# Substitutions in a nanobody against a Rhizobium DUF982 protein

The target is a DUF982 domain-containing protein from Rhizobium.

Target sequence: MAQWWSKPVIVETRKTGDRLVISNSERAAEYMLSEWPTLEDGQAYKAAQKALQQSHDGKLEAEKAREAFLAALAEGEVFVFDE

Starting nanobody, numbered sequentially along the chain: QVQLQESGGGLVQPGGSLRLSCAASGFTFRTLVDYWVRQAPEKGLEWVSTIIHRRGKIYYKDSVKGRFTVSRDNAKNTLYLQMNSLKPEDAAQYYCAKSQFLIDPDEILDSTFDYRGQGTQVTVSS

Structure prediction before any mutation:
Amino acid sequence: MAQWWSKPVIVETRKTGDRLVISNSERAAEYMLSEWPTLEDGQAYKAAQKALQQSHDGKLEAEKAREAFLAALAEGEVFVFDE
Amino acid sequence: QVQLQESGGGLVQPGGSLRLSCAASGFTFRTLVDYWVRQAPEKGLEWVSTIIHRRGKIYYKDSVKGRFTVSRDNAKNTLYLQMNSLKPEDAAQYYCAKSQFLIDPDEILDSTFDYRGQGTQVTVSS
């Protein structure tokens, strides 16, 4: 099964004006470790890290991991750009 | 590939101190999170500390806070665990480990980590 998301998630970086296109669980996890603009200990943040790991391990559907990532972005007030 | 080698374990009296080392060799382009974990006889793997280098964040298991301190020597690519005020319950095989994910301390399994060393034994005599 392909681990890529059919709909990418386009997010801001720690620098205003920069964008990143995130299309799989591995890139989402890296973003959350490297570029996360707020604290990494919120409930949705933790749930997303778990879902991304499970999807990477083949134990969760990629779309479910994407949904968890979006919830973390909302919790962290991270702006998500339209496709 | 990354290879990890722990060292510095040994036998200490309660209240004593040890400094563990985790030497990393090899190379990867992936951003990794560092962990210290331990395993006592007939028990599962137990989380001790999480280190997120890019953010300068270090988290500790509550029972070791104030007694254990993580540090790093980037020139030697070596992670350290300074353990003070050791208790009998700290006796375990200690491992350093790395993962590309921020892992929930309550859900650590042997297969969880991308890399793990063979460990170093800490024994606390009565």

All structures and binding outcomes described here come from computational prediction rather than measurement.

## 1. V33I, R55N and F101Y

The V33I/R55N/F101Y variant is predicted to bind worse than the starting design, which remains the parent. In the parent, Val33 of CDR1 rests against target Leu33, and Phe101 of CDR3 sits among target Ala29, Leu52, Gln53 and His56. Arg55 of CDR2 hydrogen-bonds to the target backbone at Trp36 and Thr38 and forms a salt bridge with Glu40. Asparagine is probably too short to do the same, but the variant cannot be placed reliably, and no single substitution can be blamed.

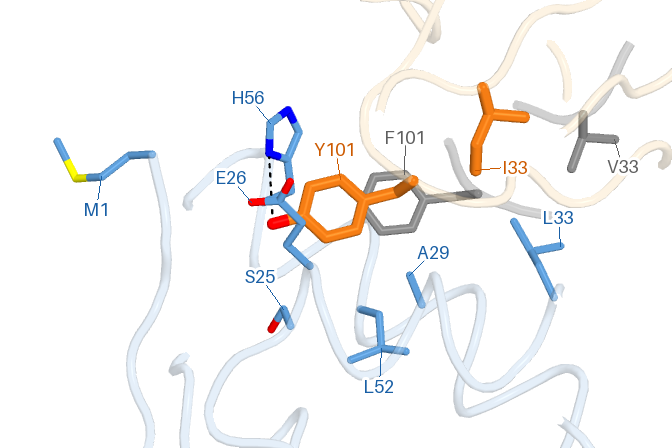
F101Y and V33I near target Ala29, Leu33, Leu52 and His56, with old side chains in gray, new ones in orange and target residues in blue. Each close-up shows one of several predicted models, with close polar atoms joined by dashes; a bond that most other predictions lack is treated as absent in the text.

## 2. L102E

In the L102E variant, predicted binding is stronger than in the parent. Leu102 in CDR3 lies against target Tyr45 and Gln49. Glutamate keeps the packing and backbone hydrogen bond with Gln49, although it brings a like charge near target Asp41. Elsewhere, binder Arg55 exchanges its bonds to target Trp36 and Glu40 for one to Tyr45 and is no longer close to the positive Arg14. Binder Thr31 and Arg54 gain contacts with target Glu30 and Ser34, respectively. The benefit may lie in this wider rearrangement. L102E is carried forward.

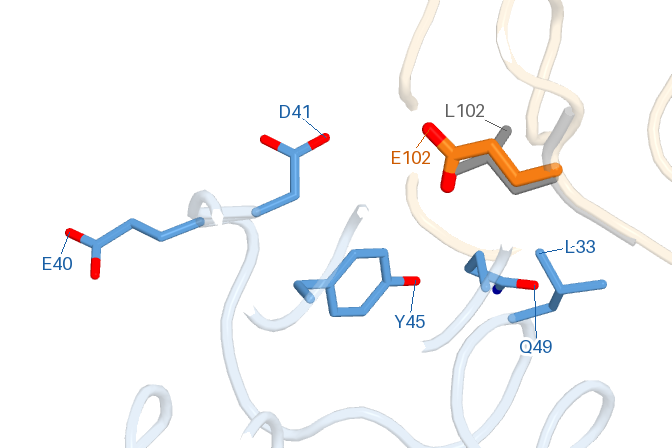
L102E with target Leu33, Glu40, Asp41, Tyr45 and Gln49.

## 3. T112S

With T112S in place, the binder is predicted to roughly match the parent, which is retained. Threonine and serine at this CDR3 position both only graze target Gln53, so the methyl group that distinguishes them probably contributes little.

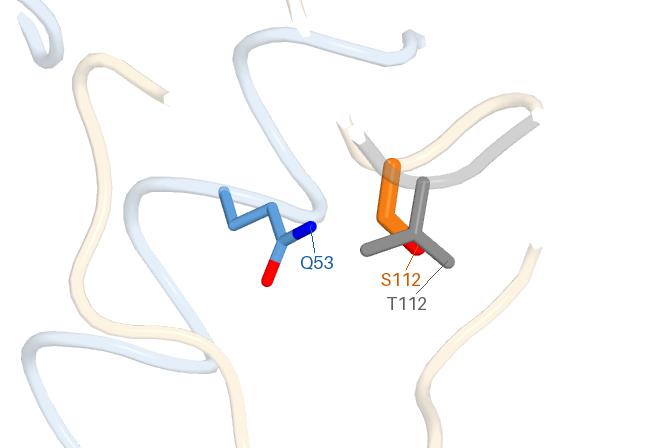
T112S beside target Gln53.

## 4. V33N

The V33N variant is expected to bind far worse than the parent and is set aside. Binder Val33 makes a nonpolar contact with Leu33 on a target helix, whereas the variant yields no dependable model of the complex. A likely reason is that an amide placed against leucine loses contact with water without finding a hydrogen-bond partner.

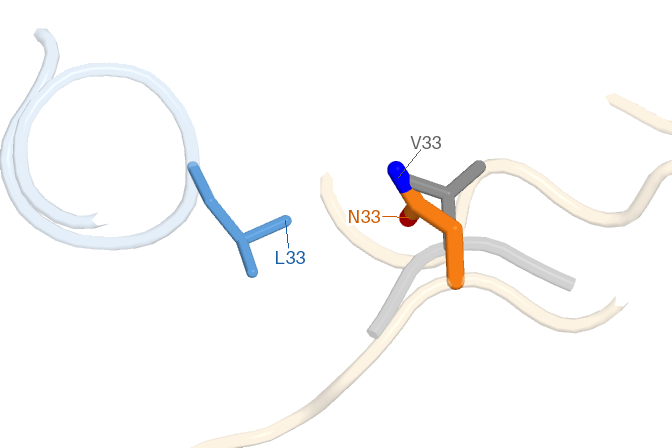
V33N beside target Leu33.

## 5. E102A

In the E102A variant, computed binding is weaker than in the parent, so Glu102 stays. Alanine preserves the backbone hydrogen bond and packing with target Gln49, and binder Ile103 and Thr112 even gain contacts with target Gln53. The contacts therefore do not explain the decline.

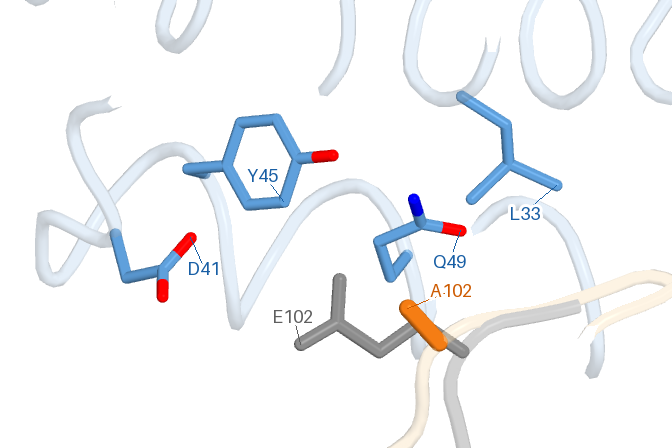
E102A with target Leu33, Asp41, Tyr45 and Gln49.

## 6. V33L, Y59T and E107D

With V33L, Y59T and E107D in place, the binder is predicted to fall far short of the parent, and none is kept. In the parent, Val33 touches target Leu33, Tyr59 in CDR2 hydrogen-bonds to target Asp41, and Glu107 in CDR3 forms a salt bridge with target Lys50. Shorter side chains could put both polar partners out of reach, and leucine could crowd position 33. The variant's placement is uncertain, and these effects cannot be separated.

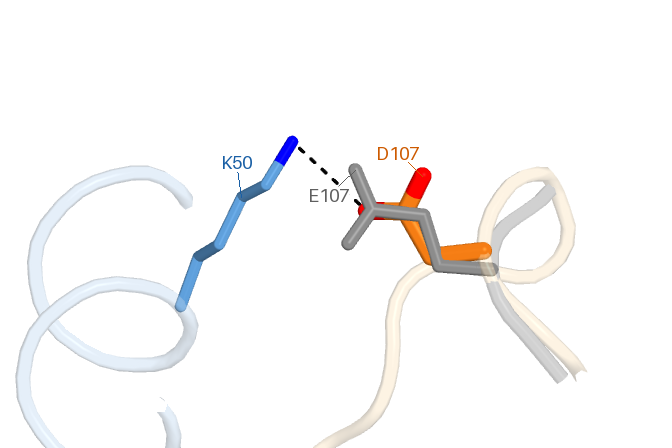
E107D beside target Lys50.

## 7. F101N

The F101N variant is predicted to bind far worse, leaving the parent unchanged. The ring of binder Phe101 spans Ala29, Leu52, Gln53 and His56, from two helical stretches of the target. With asparagine, no credible binding arrangement emerges. A small polar amide presumably cannot replace the broad nonpolar surface that the ring lays across this patch.

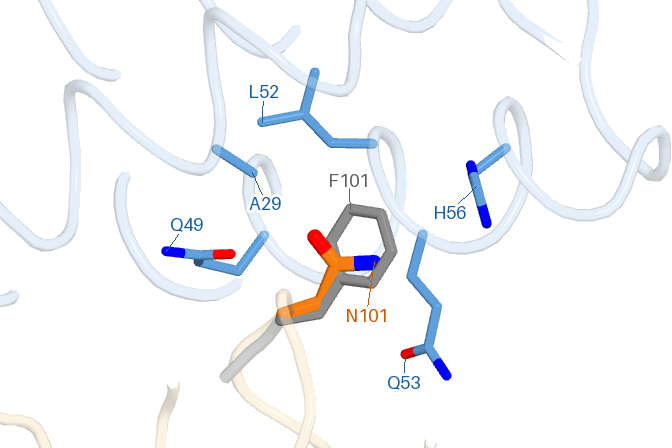
F101N superimposed on the parent's pose, with target Ala29, Gln49, Leu52, Gln53 and His56.

## 8. L32F, V33A and T112S

In the L32F/V33A/T112S variant, modelled binding is stronger than in the parent. Binder Leu32 has no stable target contact, whereas Phe32 brushes target Leu33. Ala33 touches that leucine more lightly than valine does, and Ser112 still grazes target Gln53.

Elsewhere, binder Ile52 settles against target Leu33, and binder Arg55 and Glu102 gain hydrogen bonds to the target's Met32 backbone and Tyr45, respectively. Some contacts disappear, including the bond from binder Thr31 to target Glu30. Since T112S alone changes little, the CDR1 pair may be reseating the binder, though neither substitution is isolated. All three are carried forward.

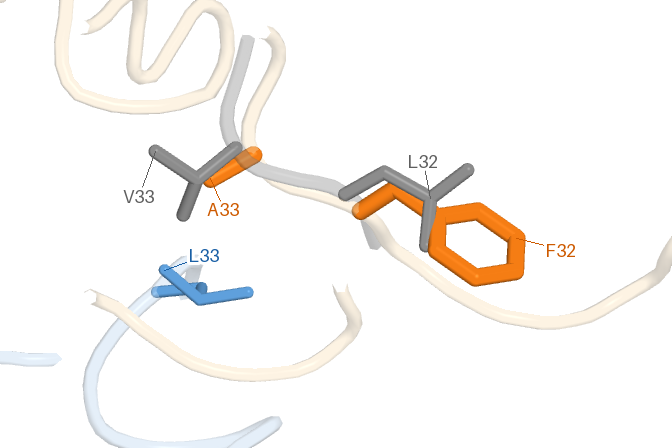
V33A and L32F beside target Leu33.

## 9. A33Y, F101M and D104Y

With A33Y, F101M and D104Y in place, the binder is expected to underperform the parent by a wide margin, and the parent stands. Tyrosine adds considerable bulk where binder Ala33 just meets target Leu33, and methionine removes the ring lying against target Leu52 and His56. Binder Asp104 has no persistent contact to lose. Crowding and lost ring packing are both plausible, but the modelled complex is unreliable and the three substitutions are confounded.

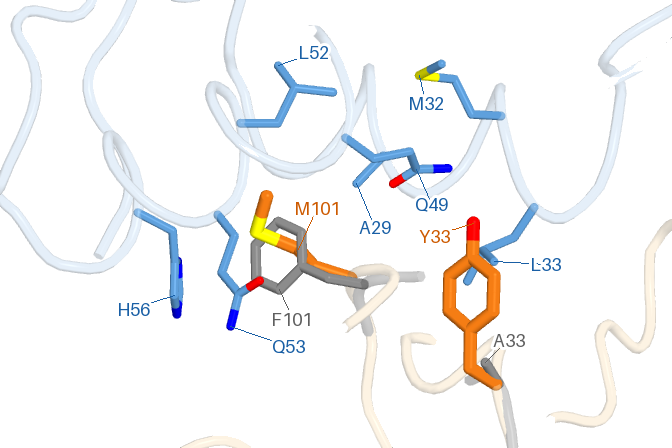
F101M and A33Y superimposed on the parent's pose, with target residues including Ala29, Leu33, Leu52 and His56.

## 10. D104Y

The D104Y variant is predicted to bind better than the parent. Where aspartate makes no lasting contact, this CDR3 tyrosine hydrogen-bonds to Asp41 in a target loop and lies against Lys46 in the following helix. Tyrosine suits such a site because its hydroxyl can donate to a carboxylate while its ring covers the nonpolar stem of a lysine. The loss in variant 9 therefore probably involves one or both of the other substitutions. D104Y is carried forward.

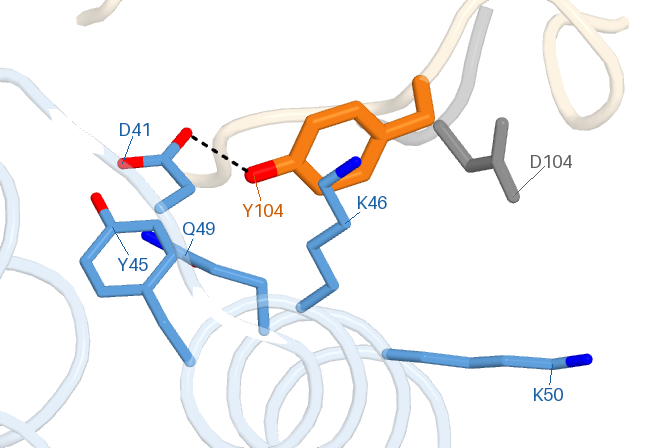
D104Y with target Asp41, Tyr45, Lys46, Gln49 and Lys50.

## 11. Q100L

In the Q100L variant, computed binding is about as strong as in the parent, which keeps Gln100. This CDR3 glutamine hydrogen-bonds to target His56, while leucine makes only glancing contacts with target Glu26, Ala29, Leu33 and His56. Either these offset the lost bond, or the bond is worth little.

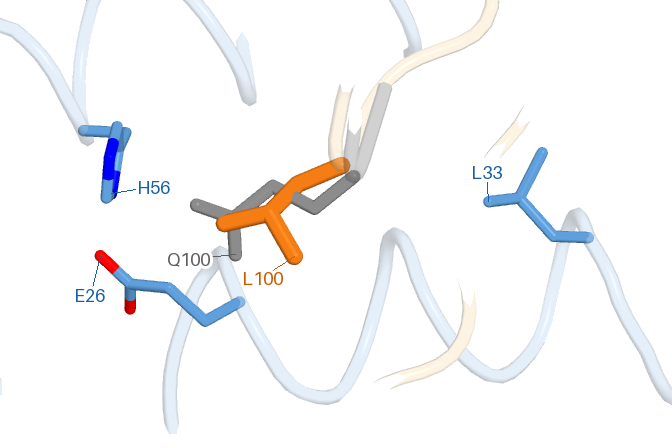
Q100L with target Glu26, Leu33 and His56.

## 12. E102L

With E102L restoring the starting residue, predicted binding falls far below that of the parent, and Glu102 is retained. Leucine packs against target Tyr45 and Gln49 and keeps the backbone bond to Gln49, but its side chain cannot hydrogen-bond to Tyr45. Binder Arg55, Lys57 and Gln100 also lose their polar links to target Met32, Asp41 and His56, respectively. Glutamate thus seems to support a network that outweighs any repulsion from target Asp41.

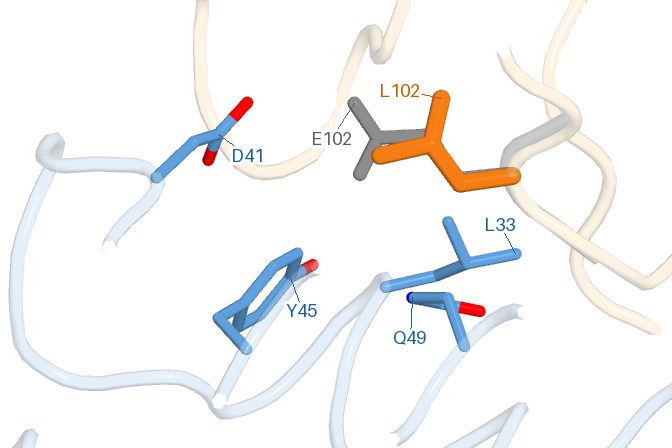
E102L with target Leu33, Asp41, Tyr45 and Gln49.

## 13. Y104K

The Y104K variant is expected to bind far worse than the parent and is not kept. The hydrogen bond to target Asp41 and the packing against target Lys46 both vanish, and lysine finds no stable partner. Although it could in principle pair with Asp41, it is flexible, lacks a flat ring and may be repelled by Lys46.

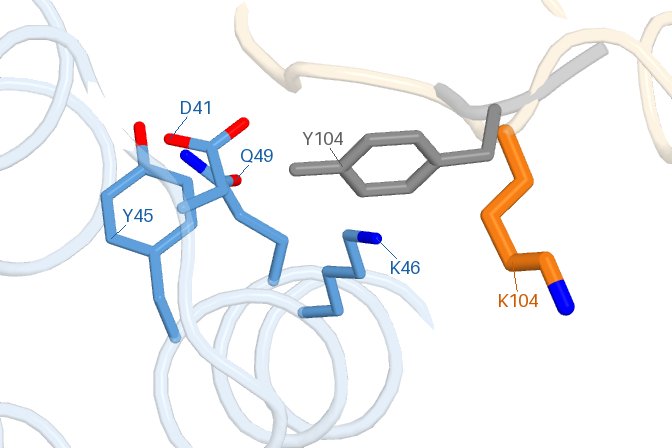
Y104K with target Asp41, Tyr45, Lys46 and Gln49.

## 14. E102V

In the E102V variant, predicted binding is much weaker than in the parent, which again stands. No trustworthy complex is available for comparing contacts. Valine cannot reproduce the hydrogen bond from binder Glu102 to target Tyr45, and its branching near the main chain might disturb the backbone bond to target Gln49. Alanine and leucine also trail glutamate, suggesting that nonpolar packing alone is insufficient here.

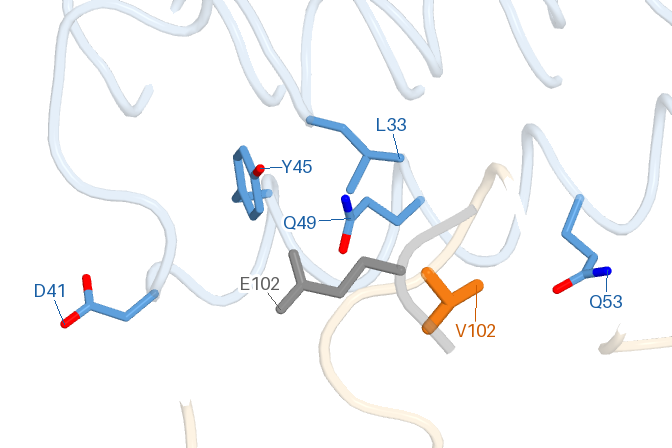
E102V with target Leu33, Asp41, Tyr45, Gln49 and Gln53.

## 15. F32I, G56F and E102N

With F32I, G56F and E102N in place, the binder is predicted to trail the parent substantially, and all three are dropped. In the parent, Phe32 and the CDR2 residue Gly56 lightly touch target Leu33 and Leu39, respectively. A ring replacing glycine could clash or strain the loop, and Asn102 may not reach target Tyr45. The variant has no well-defined bound position, and the cause remains unresolved.

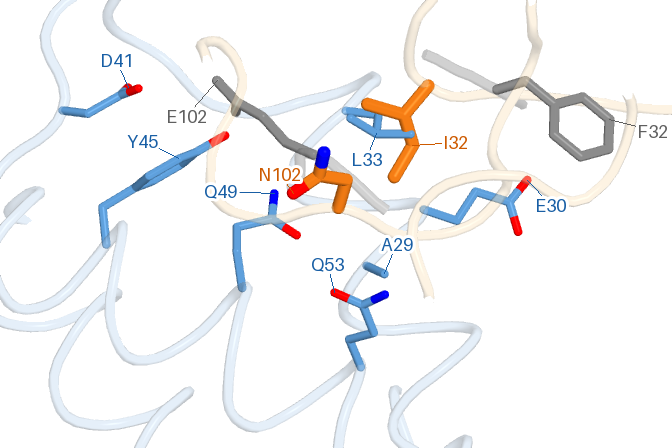
E102N and F32I superimposed on the parent's pose, with target residues including Leu33, Asp41, Tyr45 and Gln49.

## 16. T31Y

The T31Y variant is predicted to bind about as well as the parent, so Thr31 stays. This CDR1 threonine contacts target Leu33, whereas tyrosine lies against target Glu30 and Ser34 and makes a backbone hydrogen bond with Glu30. The two sets of contacts appear to be of similar value.

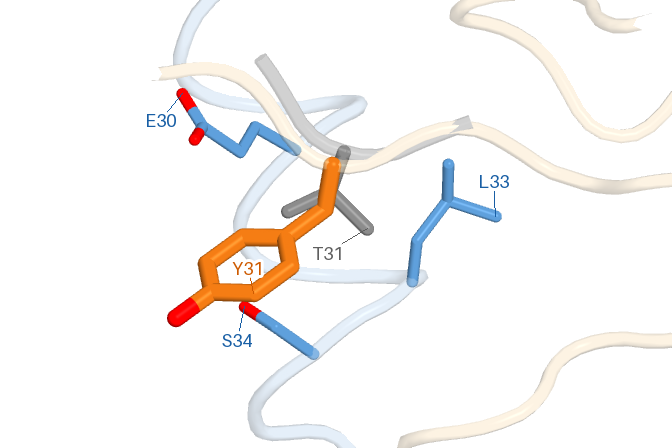
T31Y with target Glu30, Leu33 and Ser34.

## Final design and target preferences

The best design is variant 10, which carries L32F, V33A, L102E, D104Y and T112S. Its complex is modelled with confidence, and it is predicted to bind far better than the starting nanobody.

Final sequence: QVQLQESGGGLVQPGGSLRLSCAASGFTFRTFADYWVRQAPEKGLEWVSTIIHRRGKIYYKDSVKGRFTVSRDNAKNTLYLQMNSLKPEDAAQYYCAKSQFEIYPDEILDSSFDYRGQGTQVTVSS

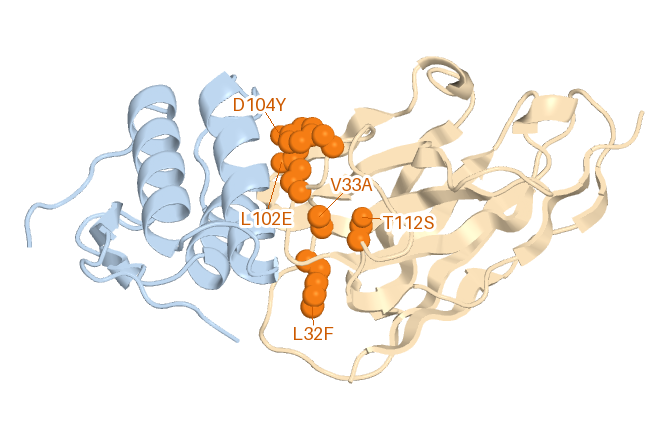
The final complex, with the target in pale blue, the binder in pale orange and side chains that differ from the start as orange spheres.

The predictions favor a CDR3 that combines aromatic packing with well-placed polar groups: phenylalanine at 101 against target Ala29, Leu52, Gln53 and His56, glutamate at 102 facing target Tyr45 and Gln49, and tyrosine at 104 bridging target Asp41 and Lys46. Long charged side chains complete the modelled interface, although none is tested alone. Binder Arg55 bonds to the target backbone and Tyr45, while binder Lys57 and Glu107 pair with target Asp41 and Lys50, respectively.

Opposite target Leu33, the predictions favor a small nonpolar residue at binder position 33, with alanine alongside Phe32 faring best. Binder positions 31, 100 and 112 tolerate the substitutions tried. The predictions disfavor asparagine at 33 or 101, aliphatic residues at 102, and lysine or aspartate at 104. Larger residues at 33 also merit caution, though they appear only in combined variants. Nearby charge alone is a poor guide: around target Asp41, glutamate is preferred at 102, while lysine fares poorly at 104.